The target is a type II toxin-antitoxin system RelE/ParE family toxin from Pseudomonadota.

Target sequence: MRWLTGSAVPEPEWKAPAIADLMAIVDHISDDNPNAALTLVEDIRRKVAQLPANPRRGRNGRAEGTRELVVHHNYIVVYAVDAAQVIVLRVLHAAQMWP

Starting binder sequence: GLEEEVRELEAILQEEDGNSGLMNFLLELYRVRVQSYNEQRRELERRLAESTDPRERRRIRRALRRLRRRFRRRIRQFRRIVRAARRVLEEQQQ

Backbone model:
């Protein structure tokens, strides 16, 4: 392959609520600004994809057993690590109440 | 129609330089969106098939039209994101 952007690390598991969270964020942004929605999606994807190499990069989460990765200044990825598997639980706007 | 728009978007998402992490991620998001729409549509269709009340049937048909309209809008928005992603990937190949 003449051009590679991928990583050899396993991809994190995305739970259904996290996918739904991300889709709602994308829907909200893309109504008027699809390029901004793309930028956010790629930033979240890249930073979550880096977590398996450094699972403790996020801070201790509000809920027991979770960690939080700040992505973009307004968004938080809530994840857990189970037997070295990164599990993405939620994607929240920083002002959002959770749990 | 809507079915054609969905198939066209899926074809773009599956075009082969399919080792892009971004395009694979977008394809997965798209599939979740389609699955959610199909689940909701099938549930409303099931309720319609079981209903004998004309007022309830009208409400269900209205809900199906609203569901379809919202889904079509979201597919069109997502298509714009996918097109932007394709442009970025093509620029990186230069």
């Amino acid at each position: 392959m003449r051009w590679l952007t991928g990583s050899a690390v396993p991809e994190p598991e995305w739970k259904a609520p996290a996918i739904a969270d991300l889709m709602a964020i994308v829907d909200h942004i893309s109504d008027d600004n699809p390029n901004a929605a793309l930028t956010l999606v790629e930033d979240i994807r890249r930073k979550v994809a880096q977590l398996p190499a450094n699972p403790r990069r996020g801070r201790n989460g509000r809920a027991e057993g979770t960690r939080e990765l700040v992505v973009h200044h307004n968004y938080i990825v809530v994840y857990a690590v189970d037997a070295a598997q990164v599990i993405v639980l939620r994607v929240l706007h920083a002002a959002q109440m959770w749990p | 129609g809507l079915e054609e728009e969905v198939r066209e978007l899926e074809a773009i998402l599956q075009e082969e330089d399919g080792n892009s992490g971004l395009m694979n991620f977008l394809l997965e998001l798209y599939r979740v969106r389609v699955q959610s729409y199909n689940e909701q549509r099938r549930e409303l269709e099931r309720r319609l098939a079981e209903s004998t009340d004309p007022r309830e049937r009208r409400r269900i048909r209205r809900a199906l039209r609203r569901l379809r309209r919202r889904f079509r809008r979201r597919i069109r928005q997502f298509r714009r994101i996918v097109r932007a992603a394709r442009r970025v990937l093509e620029e990186q190949q230069q």

All structures here, and all verdicts on whether binding rises, falls or holds steady, come from computation rather than measurement.

Round 1. What does L26R do to the starting binder, the initial working design?

Prediction: It is expected to reduce affinity sharply. Binder L26, in helix 2, grazes target V41, and with arginine there no reliable complex is modelled. A long, charged side chain probably fits poorly beside this nonpolar patch. L26 stays.

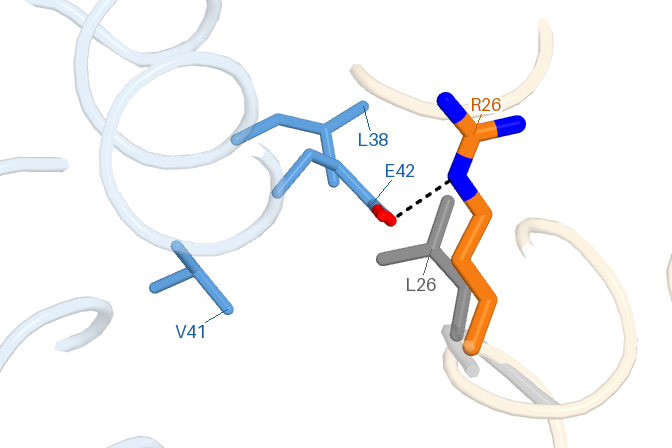
L26R near target L38, V41 and E42, with the old side chain gray, the new one orange and target residues blue. Here and below, any dashes link polar atoms that lie close in one sampled model; the text goes by what most predictions agree on, which may be fewer bonds.

Round 2. How does the binder fare with R33K/L89N?

Prediction: Predicted affinity decreases. Like the arginine before it, binder K33 lies against target M23 and forms a salt bridge with D27. Position 89, in helix 3, makes no lasting contact as either residue. The contacts do not explain the loss, and neither replacement is kept.

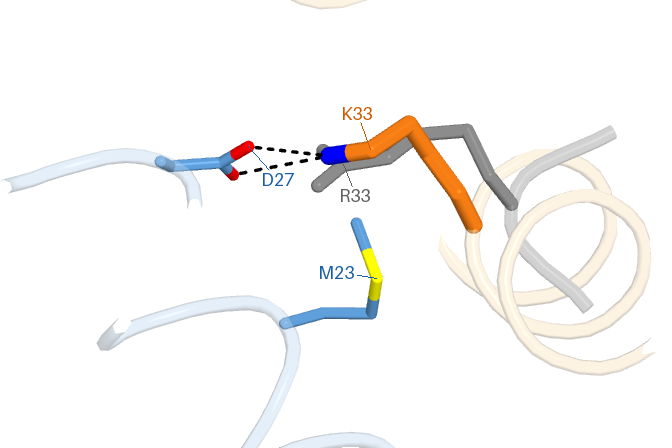
R33K beside target M23 and D27.

Round 3. What follows from Q77V/I81E in helix 3?

Prediction: The pair is predicted to be strongly deleterious, and no dependable binding mode emerges. Binder Q77 hydrogen-bonds to target D31, which valine's side chain cannot do. Binder I81 rests on target S30, P34, A37 and L38, a largely nonpolar surface ill suited to glutamate. Either could be responsible, and both are dropped.

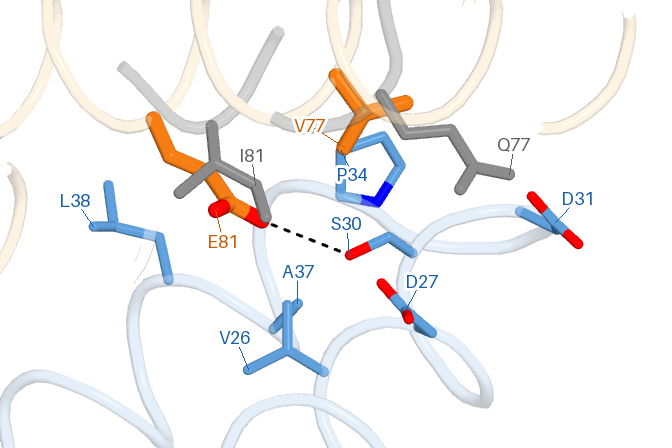
Q77V/I81E with target D27, S30, D31, P34, A37 and L38.

Round 4. What is the effect of V32A?

Prediction: It is predicted to be neutral. Binder V32 sits against target I19, which alanine only brushes, and binder I81 loses touch with target S30. The valine's contact seems to contribute little, though the working design retains it.

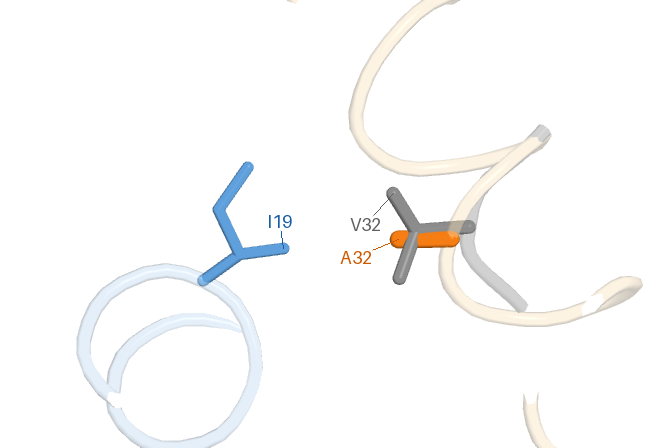
V32A next to target I19.

Round 5. How does A85Y/L89M compare with the working design?

Prediction: This variant is a poorer predicted binder. Binder position 85 meets target L38 as either alanine or tyrosine, and position 89 still has no steady partner. The ring adds bulk without finding new partners, but the contacts give no clear cause. The pair is set aside.

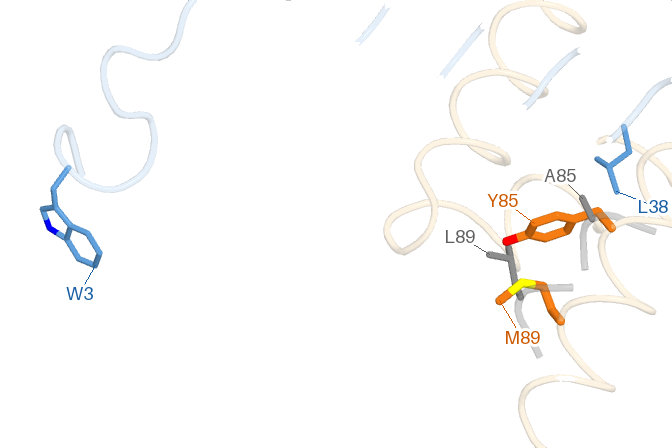
A85Y/L89M with target W3 and L38.

Round 6. What happens with R33M/A84K/A85E/Q92Y?

Prediction: The set is predicted to diminish binding greatly, leaving the binder without a trustworthy placement. Methionine cannot keep binder R33's salt bridge to target D27. Binder A84 and A85, both near target L38, become charged, while Q92 has no regular contact to lose. The lost bridge and the new charges are both plausible causes. None of the set is adopted.

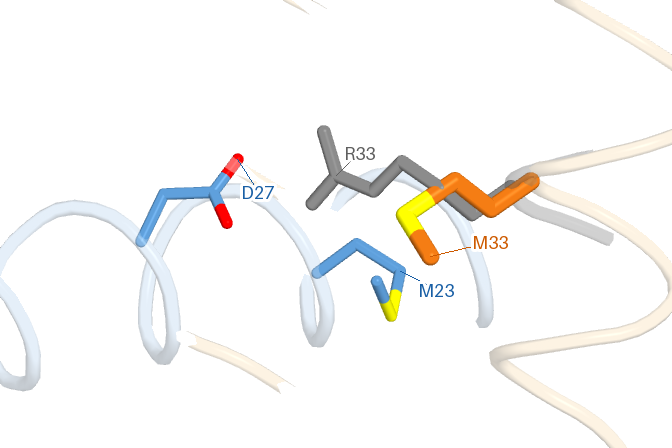
R33M in an overlay with target M23 and D27.

Round 7. What does L22D do in the binder's helix 2?

Prediction: Predicted affinity decreases steeply, and no credible complex forms in the model. Binder L22 nestles against target L38 and E42. Aspartate likely both removes nonpolar contact with L38 and repels E42, so the leucine remains.

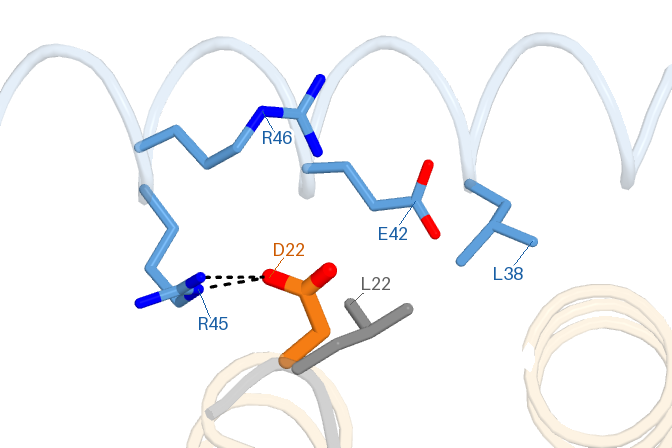
L22D among target L38, E42, R45 and R46.

Round 8. What comes of G21N/L22Y/R74K/Q92L?

Prediction: The result is a far poorer predicted binder, with no well-defined docking. Binder G21 skims target R45, L22 lies against L38 and E42, R74 pairs with D27 and D31, and Q92 has no steady partner. Tyrosine may crowd the leucine's site, or lysine may bridge the aspartates less well, but these effects cannot be separated. The working design is unchanged.

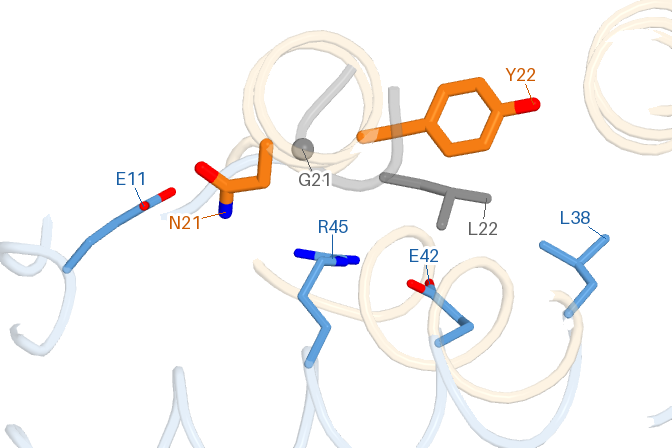
G21N/L22Y in an overlay with target E11, L38, E42 and R45.

Round 9. How does the design respond to F25W/L29F/V88Y/Q93R?

Prediction: These replacements are expected to reduce affinity severely. Binder F25 fits among target W14, L22, V41 and R45, binder L29 meets target L22 and M23, and binder V88 grazes target L38. In the variant the binder moves, and none of the replaced positions holds a contact, including the already free position 93. Binder V32 also loses target I19. The larger rings may not fit, and the set is discarded.

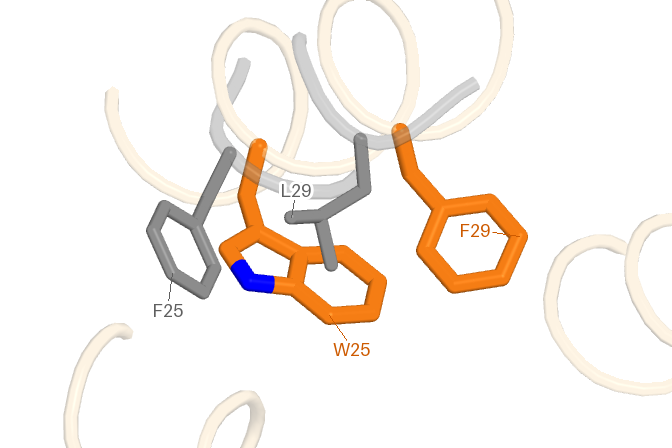
F25W/L29F, with the earlier binder superposed on the variant and no target residue in drawing range.

Round 10. What is the outcome of I81K?

Prediction: It is predicted to be highly deleterious, with no convincing bound arrangement. Lysine brings a charge to binder I81's site against target P34, A37 and L38. Together with the glutamate in round 3, this suggests that the site disfavors charge of either sign. The lysine is not kept.

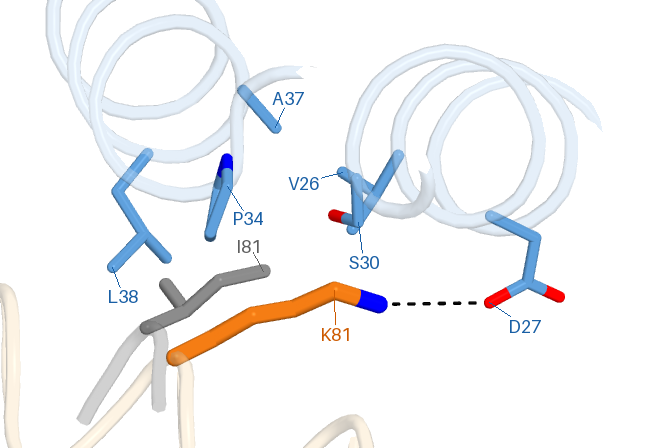
I81K facing target S30, P34, A37 and L38.

Round 11. What does G21P/I81V do?

Prediction: The pair is predicted to boost binding. Binder P21 skims target R45 just as glycine does. Binder V81 keeps target P34 and L38 while giving up S30 and A37, and binder R80 gains a hydrogen bond to the backbone of target D31. Proline may stiffen the start of helix 2, and valine may allow a closer fit while staying nonpolar, but neither is tested alone. This becomes the working design.

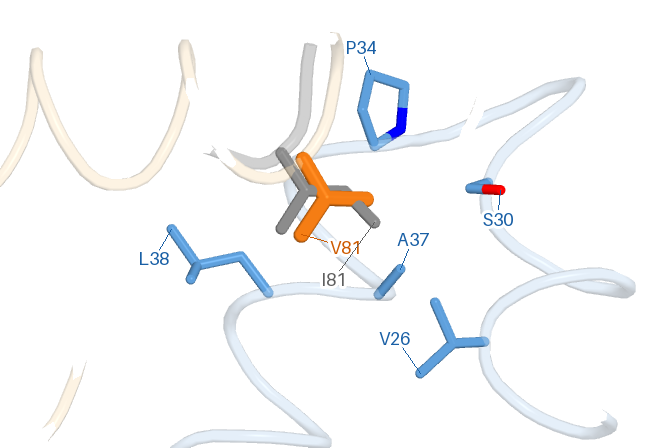
I81V with target S30, P34, A37 and L38.

Round 12. What results from D17A/R68F/R74E/A84I?

Prediction: Predicted affinity increases, and the binder settles into a different position. Binder I84 lies against target S30, P34 and L38, where alanine makes only glancing contacts. R74E gives up the salt bridge to target D27 and just brushes A20, while binder positions 17 and 68 remain without steady partners.

Elsewhere, binder L22 trades target E42 for V41, binder L29 moves from target L22 and M23 to W14, and binder Q77 reaches target A24. Fuller nonpolar contact may outweigh the lost bridge, though no single replacement can be credited. All are carried forward.

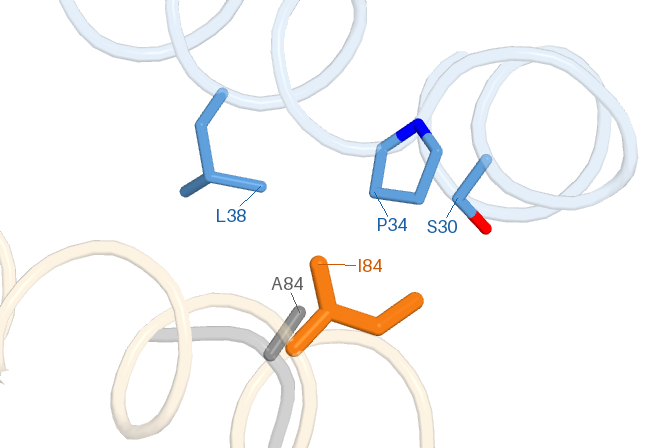
A84I with target S30, P34 and L38, the earlier binder superposed on the variant.

Round 13. What is the effect of R33F?

Prediction: It is expected to enhance affinity. In the repositioned working design, binder R33 touches target A16 and no longer pairs with D27. Phenylalanine covers A16, I19 and A20, a nonpolar patch that probably suits a ring better than a charge. Binder Q77 gains contact with target M23 and a hydrogen bond to D27, although binder F78 loses target I19. F33 joins the working design.

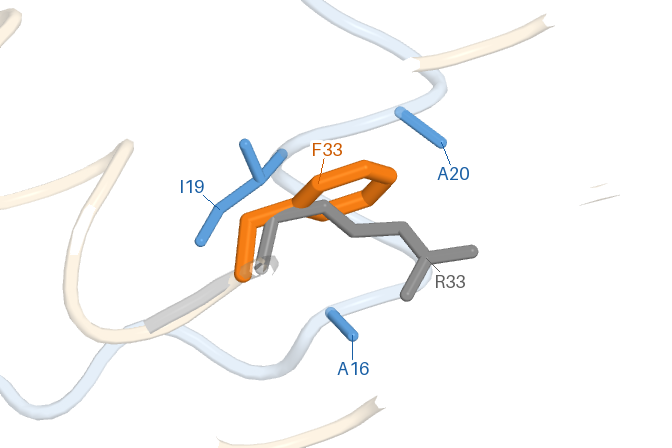
R33F against target A16, I19 and A20.

Round 14. How does the binder fare with F78V?

Prediction: The replacement is predicted to be deleterious. Binder position 78, in helix 3, touches target M23 either way, so a lost partner is not the explanation. Valine may cover the methionine less fully or support the helix less well. F78 stays.

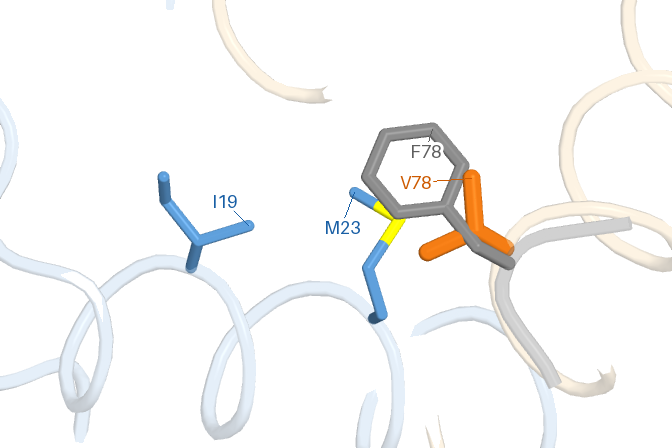
F78V near target I19 and M23.

Round 15. What happens with F25S/Q77Y/F78Y/I84Y?

Prediction: This set is predicted to diminish binding markedly. Binder S25 hydrogen-bonds to target R45 but gives up the ring's contacts with target W14, L22 and V41. Binder Y77 loses target M23 and the hydrogen bond to D27, while Y78 keeps M23. Binder Y84 exchanges target P34 for a hydrogen bond to D31. The new polar bonds apparently fail to repay the lost contacts, and the set is not adopted.

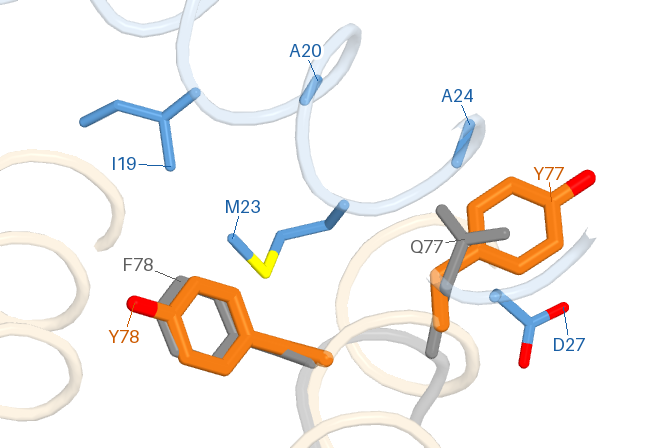
Q77Y/F78Y with target M23, A24 and D27.

Round 16. What does L29I/A85S do?

Prediction: Predicted affinity is essentially unchanged. Binder I29 keeps leucine's contacts with target W14 and I19, while S85 only brushes target L38, which binder L89 now reaches. Binder F25, F33 and Q77 lose target V41, A16 and M23, respectively. These modest changes appear to be tolerated, and the working design stands.

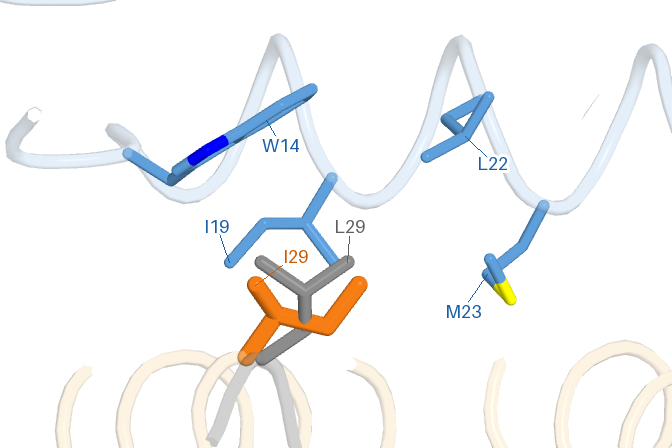
L29I with target W14, I19, L22 and M23.

The best design overall is the one from round 13, carrying D17A/G21P/R33F/R68F/R74E/I81V/A84I. It is a far better predicted binder than the start, and its interface is modelled with confidence.

Final binder sequence: GLEEEVRELEAILQEEAGNSPLMNFLLELYRVFVQSYNEQRRELERRLAESTDPRERRRIRRALRRLFRRFRREIRQFRRVVRIARRVLEEQQQ

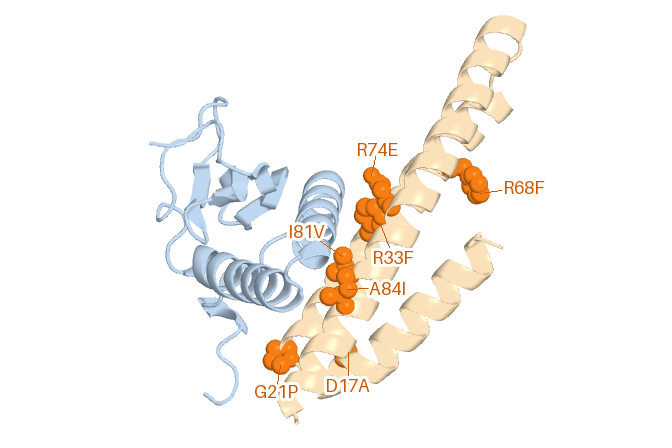
The final complex, with the target pale blue, the binder pale orange and side chains that differ from the start as orange spheres.

For this target, the predictions favor a mostly nonpolar face built from binder helices 2 and 3. In helix 2, that means leucine at 22 against target L38 and V41, and phenylalanine at 25 among target W14, L22, V41 and R45. Binder position 29 takes leucine or isoleucine against target W14 and I19, and 33 favors phenylalanine over target A16, I19 and A20. Position 32 tolerates valine or alanine.

In helix 3, the predictions favor phenylalanine at 78 on target M23, valine at 81 against target M23, V26 and D27, and isoleucine at 84 on target S30 and P34. A small residue at 85 and valine at 88 meet target L38. Binder Q77 and R80 supply a hydrogen bond and a salt bridge to target D27.

The predictions argue most directly against aspartate at binder position 22, arginine at 26, lysine at 81 and shrinking F78 to valine. Combined replacements also caution against enlarging F25 and L29 together, or trading nonpolar coverage for hydrogen bonds.